The starting design is a nanobody that lies across a helix end and a nearby strand of its target, an ApeI dehydratase-like domain-containing protein from Pseudomonadota.

Target sequence: MGRDGQAVLLPEVLGVSPRDDGIELALRIPEDLAYFHGHFDEISVVPGVAQIQWAVGYARSYLGLDWVFSHMEAVKFKELMLPGQGLALRLRYLDGGRKLEFRYFSEQAEYSSGRIYFHGDSV

Starting nanobody: EVQLVESGGGVVQPGGSLRLSCAASGFSLSRAAIYWYRQAAGIERELIASILFDGRILYVDSVKGRFTISRDNSENTMYLQMNSLRAEDTGLYYCAAIHRTRTRIRAYWGQGTLVTVSS

Co-folded model of the target and the binder:
Amino acid sequence: MGRDGQAVLLPEVLGVSPRDDGIELALRIPEDLAYFHGHFDEISVVPGVAQIQWAVGYARSYLGLDWVFSHMEAVKFKELMLPGQGLALRLRYLDGGRKLEFRYFSEQAEYSSGRIYFHGDSV
Amino acid sequence: EVQLVESGGGVVQPGGSLRLSCAASGFSLSRAAIYWYRQAAGIERELIASILFDGRILYVDSVKGRFTISRDNSENTMYLQMNSLRAEDTGLYYCAAIHRTRTRIRAYWGQGTLVTVSS
């Protein structure tokens, strides 16, 4: 909840826990996330592209990852990510291949996961 | 060798102040995001303050306005200034850093320093 009264584009970060070679974020999906506007016919769902963009953005902020995107592998979208849900994002940096693993999950569900690869020639 | 070493913990009365220090060696804090965590008895460690790689400073609500995270890159030390301390602030306080080089990211932890707030 970084900008009251403006378009909400990000989850609310409720907590941050360091892990082995990464970090785990506790998140809440806002009811008023901008991606939900204009979807009157069906249930509101967080788009897969948003989930990936958030994972990369958090890796930049929390892990200092600023390398250039190369490609993705093993991207899976399982359970729908819905308004009001509490969930975790685990980010694991695997430096042997310049890989970022992301995993969105809760005690009840696996939402999505994947690997993102970067070139080592960013900034 | 890489180390983070906390100091400044102790016993203080409610309403008092303490300043925690965390000295880094073996890497430069200027290339790190820095964090303070606390752990009350029987509870998992919680993040309370951070300075991110993009310079944003974040606090959990329970410490906003009372705690200030800072760093002094010339001393390679991070700090947590704690004011208006309450009994519920009692716990073990850890510093942590995520250090980034061109090709790798590493997380480092301190050993913890005890803060006791009691009358």

Residues are numbered sequentially along each chain, not by an antibody scheme. The binder's Tyr35 in CDR1 and Leu52, Phe53 and Arg56 in CDR2 gather around the target's Ser61 to Gly64. From CDR3, Ile98 and Ile105 rest on target Leu63, while Arg100 reaches Gly64 and Asp66. Framework residues Tyr37, Leu47 and Trp109 cover the target's Val16 and Pro18. All structures and binding effects here are predictions, not measurements, and may be mistaken.

## Mutant 1: Y35V, L52H, F53Y

With Y35V, L52H and F53Y together, the modelled interaction gets weaker than in the starting design. All three original residues touch target Tyr62, Tyr35 through a hydrogen bond to its backbone. The mutant cannot be placed reliably on the target, so its contacts are unknown and no single change can be blamed.

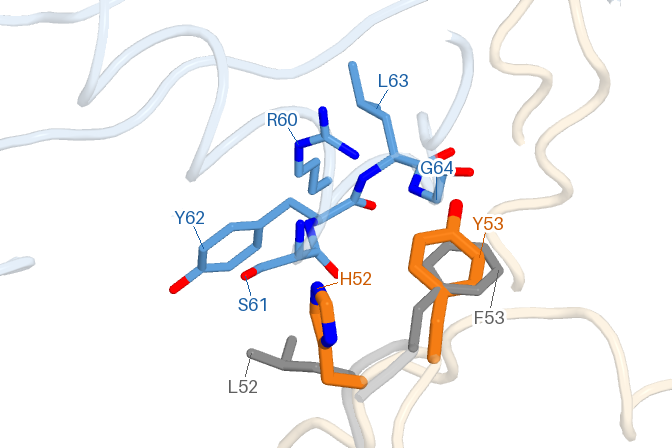
L52H and F53Y laid onto the earlier design's pose beside target Arg60 to Gly64, with old side chains gray, new ones orange and target residues blue. The close-ups each come from a single predicted structure, whose polar contacts are dashed; the discussion ignores those that don't recur across predictions.

## Mutant 2: D54T, R100H, I105V

Combining D54T, R100H and I105V is inferior by the score, so the start remains the running best. There, Asp54 grazes target Ser61, Arg100 bonds to the Gly64 backbone and pairs with Asp66, and Ile105 lies against Leu63, Leu65 and Tyr93. Shorter side chains may give up some of this, but again there is no dependable pose to inspect.

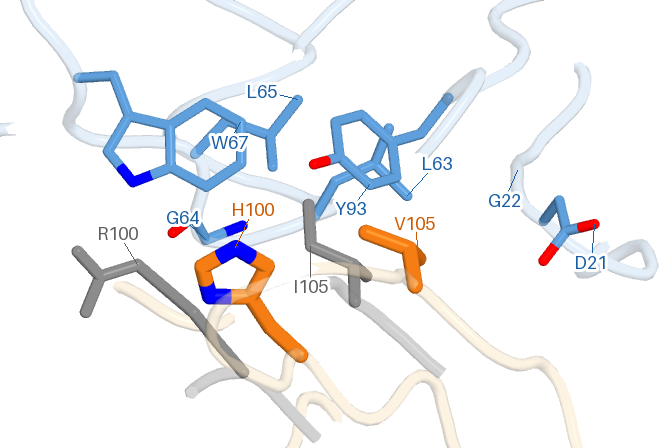
I105V and R100H near target Asp21, Leu63, Gly64, Leu65 and Tyr93.

## Mutant 3: T101D

T101D in CDR3 leaves the modelled interaction about the same and is not kept. Neither residue holds a lasting contact with the target, so the added charge seems to have no partner. Binder Phe53 picks up packing against target Ser61, without evident benefit.

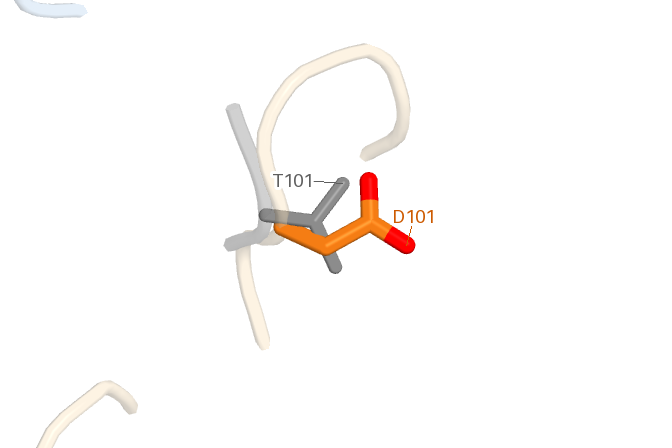
T101D, with no target residue close enough to draw.

## Mutant 4: L58D

L58D in CDR2 makes the modelled interaction much stronger, and this mutant becomes the running best. Leucine and aspartate both only brush target Tyr62, so direct contact does not explain the gain.

The differences lie elsewhere. Binder Tyr37 gains a hydrogen bond to the backbone of target Val16, Tyr35 settles against Val16, and Leu52 meets Ser61. The hydrogen bonds from Tyr35 to the Tyr62 backbone and from Arg56 to Ser61 disappear. Replacing a peripheral hydrophobic group with a charged one may let the binder seat itself differently.

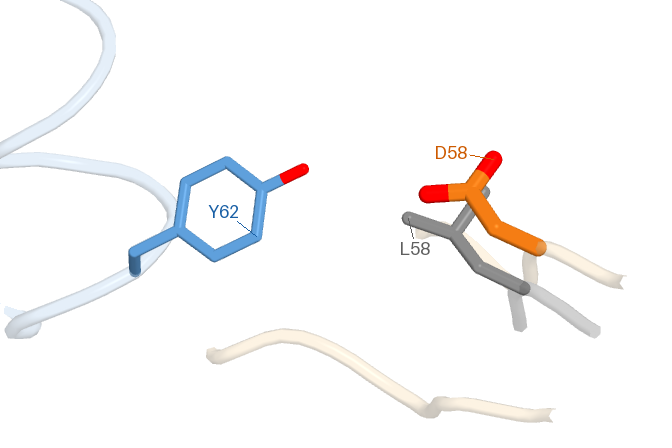
L58D beside target Tyr62.

## Mutant 5: A32S

Added to the Asp58 design, A32S makes no real difference to the score and is dropped. This CDR1 position has no persistent target contact with or without the hydroxyl.

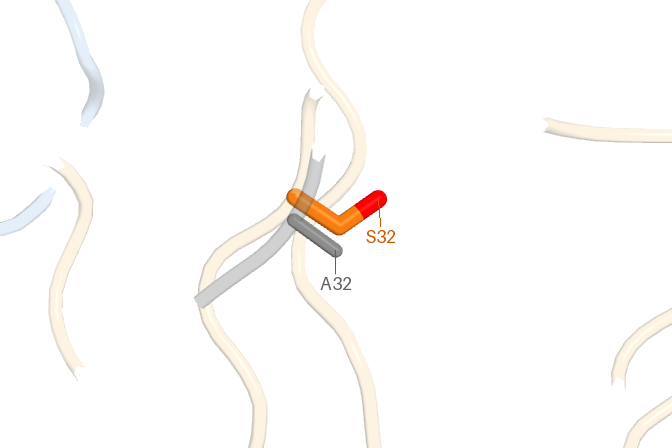
A32S, with no target residue in drawing range.

## Mutant 6: R56I

The R56I mutant is about level with the running best, which keeps its arginine. Arg56 by now hydrogen-bonds to target Tyr62, whereas isoleucine makes no stable contact. That bond appears dispensable, perhaps because water can replace it.

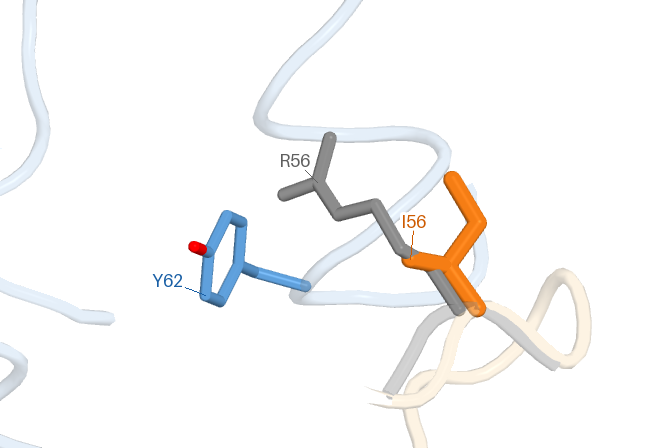
R56I beside target Tyr62.

## Mutant 7: Y35Q

The modelled interaction weakens with Y35Q. Tyrosine's ring lies against target Val16 and Pro18, while glutamine only skims Tyr62. A flexible, polar amide is probably a poor cover for this nonpolar patch.

The binder also shifts. Its framework gains contacts, including a salt bridge from Glu44 to target Arg19, but Tyr37 loses its bond to Val16, and Phe53 and Asp54 lose contacts with Ser61.

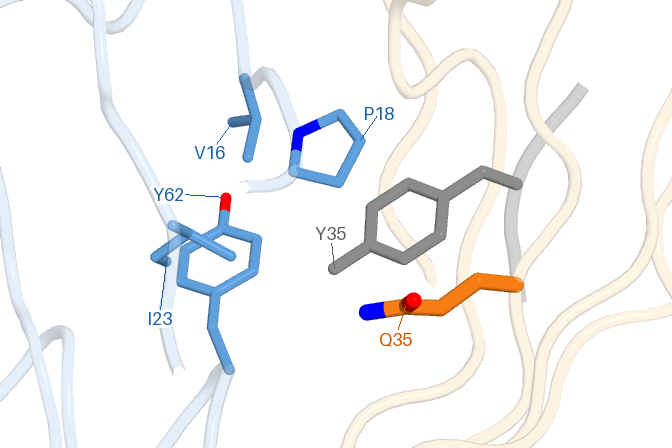
Y35Q among target Val16, Pro18, Ile23 and Tyr62.

## Mutant 8: R100V, R102S, T103S

The CDR3 changes R100V, R102S and T103S give a mutant that is inferior by the score. Arg100 hydrogen-bonds to the target's Gly64 backbone and lies along Gly64 and Leu65; valine has no side-chain donor and hardly reaches Leu63. Positions 102 and 103 touch only lightly around target Gly96, before and after. Losing Arg100 is the likeliest cause, although it is not tested alone.

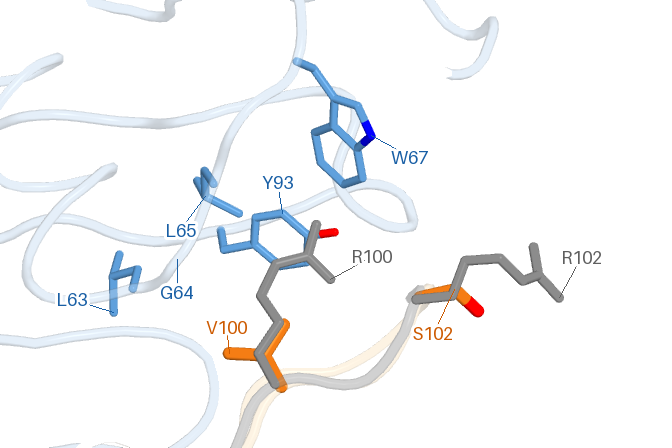
R100V and R102S near target Leu63, Gly64, Leu65, Trp67 and Tyr93.

## Mutant 9: I105A

I105A weakens the modelled interaction, so isoleucine stays. Its branched side chain fits against target Leu63 and Tyr93, whereas alanine makes only glancing contact with these and with Asp20 to Gly22. Elsewhere, binder Arg100 gains a bond to the Leu63 backbone and Asp54 loses packing on Ser61. This site seems to need more hydrophobic bulk than a methyl group supplies.

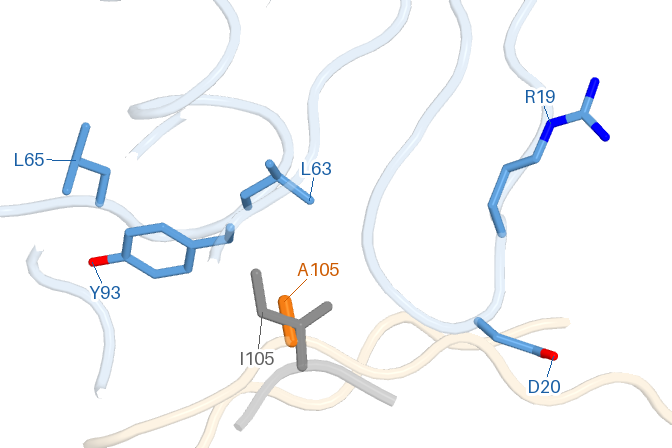
I105A near target Arg19, Asp20, Leu63, Leu65 and Tyr93.

## Mutant 10: T103D

With T103D the score is essentially unchanged, and the change is set aside. Both residues sit at the fringe of the target's Gly96 and Gly97 loop, where a charge appears tolerated. New packing between binder Ile105 and target Asp21 brings no clear advantage.

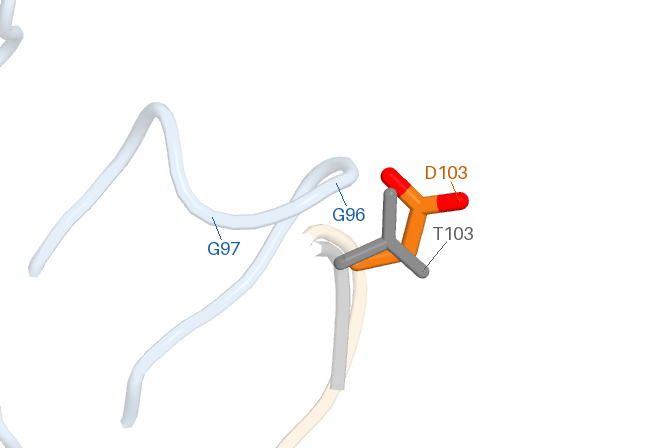
T103D beside target Gly96 and Gly97.

## Mutant 11: R102H

R102H roughly ties with the running best and is not carried forward. Arginine grazes target Tyr93 and Gly96, while histidine hydrogen-bonds to Tyr93 through its backbone. Such a bond needs no particular side chain, and here it brings no net gain.

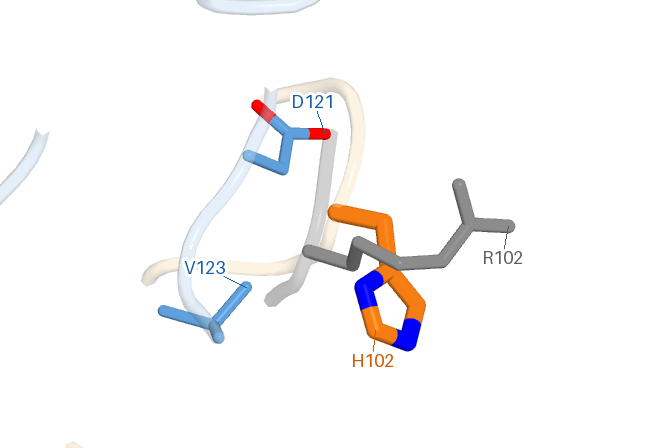
R102H with target Asp121 and Val123.

## Mutant 12: Y35F, R56L, R104K

Together, Y35F, R56L and R104K are superior by the score, and all three join Asp58 in the running best. Position 35 keeps its ring, sheds its hydroxyl and moves its packing from target Val16 and Pro18 to Tyr62. Leu56 gives up arginine's hydrogen bond to Tyr62, and Lys104, like arginine before it, scarcely meets Tyr93. This mutant alone cannot show which change matters.

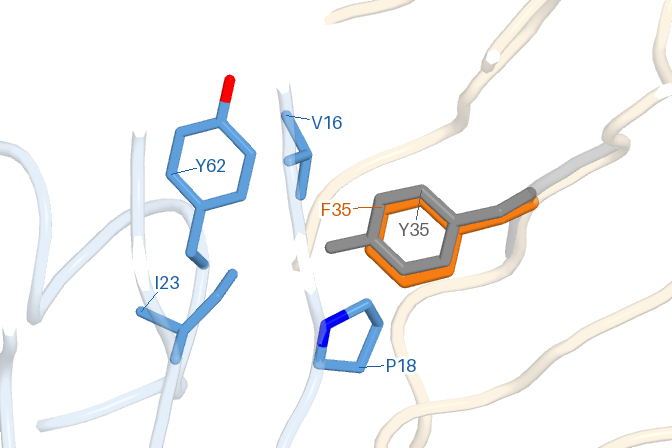
Y35F among target Val16, Pro18, Ile23 and Tyr62.

## Mutant 13: F35Y

When F35Y restores the tyrosine, the modelled interaction gets much weaker. The ring leaves target Tyr62 and returns to Val16 and Pro18. Since Leu56 and Lys104 stay put, this isolates the value of Phe35, which is retained. A polar group may be costly to bury here, an idea that also fits the glutamine result.

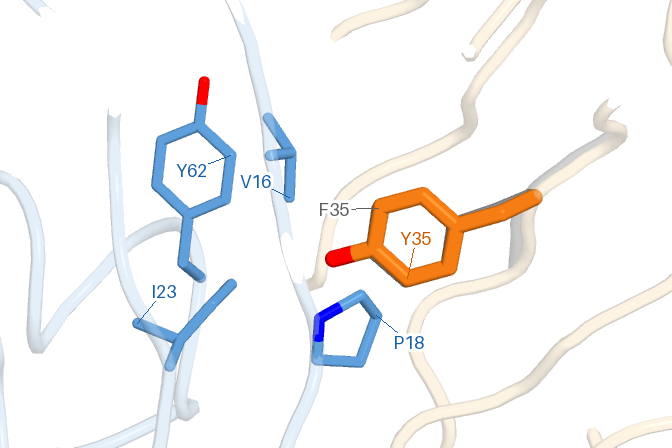
F35Y among target Val16, Pro18, Ile23 and Tyr62.

## Mutant 14: K104R

The reversal K104R scores about the same, so lysine remains. Either positive side chain only brushes target Tyr93. Binder Ile105 gains packing on target Leu65, while Ala107 loses a backbone hydrogen bond to Asp20. R104K therefore probably contributes little to the earlier gain.

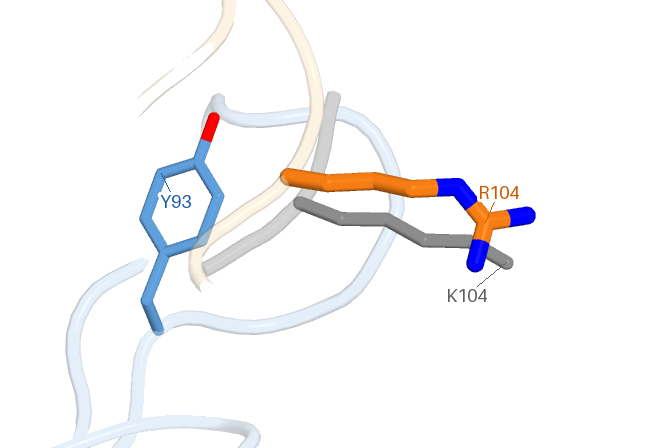
K104R beside target Tyr93.

## Mutant 15: I98T

I98T in CDR3 strengthens the modelled interaction and is kept. Isoleucine presses against target Pro18, Ile23 and Leu63, while the smaller, more polar threonine touches these and Tyr62 only lightly. Reduced contact does not itself explain the gain, though less bulk may let neighbouring residues settle closer.

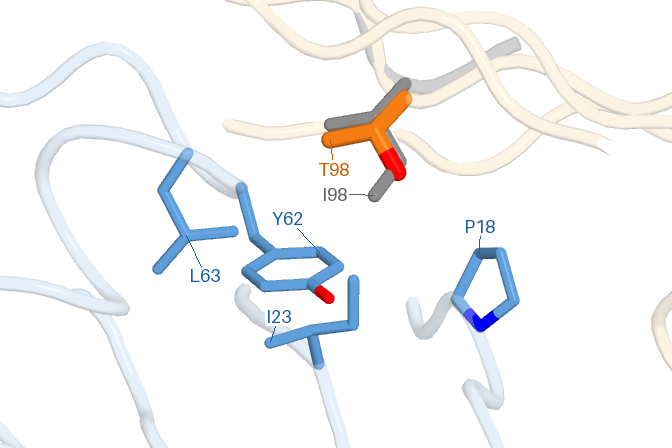
I98T among target Pro18, Ile23, Tyr62 and Leu63.

## The resulting design

The best design overall carries Y35F, R56L, L58D, I98T and R104K. It is far superior to the start by the score, and its interface is predicted with confidence.

Final sequence: EVQLVESGGGVVQPGGSLRLSCAASGFSLSRAAIFWYRQAAGIERELIASILFDGLIDYVDSVKGRFTISRDNSENTMYLQMNSLRAEDTGLYYCAATHRTRTKIRAYWGQGTLVTVSS

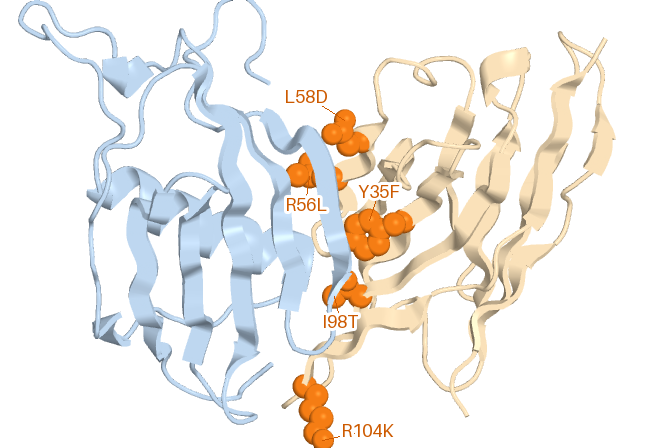
The whole final complex, with the target pale blue, the binder pale orange and side chains that differ from the start as orange spheres.

The predictions favor a largely nonpolar cover over target Val16 and Pro18, supplied by binder Phe35, Tyr37, Leu47 and Trp109, with Tyr37 bonding to the Val16 backbone. Phe35 ends up on this patch too, so its advantage over tyrosine more likely comes from lacking the hydroxyl than from reaching Tyr62.

Around the target's helix end, the favored design places hydrophobic Leu52 and Phe53 against Ser61 and Tyr62, Asp54 in a hydrogen bond with Ser61, and the long donor Arg100 at the Gly64 backbone. Bulky Ile105 covers target Leu63 and Tyr93, while the CDR3 backbone bonds to Asp20, Asp21 and Tyr93.

The predictions also prefer aspartate to leucine at binder position 58 and threonine to isoleucine at 98, despite their slight contacts. Positions 32, 56 and 101 to 104 tolerate the single changes tried. The results argue against a polar group at 35, alanine at 105, and the combined changes that replace Arg100 or the Leu52 and Phe53 pair.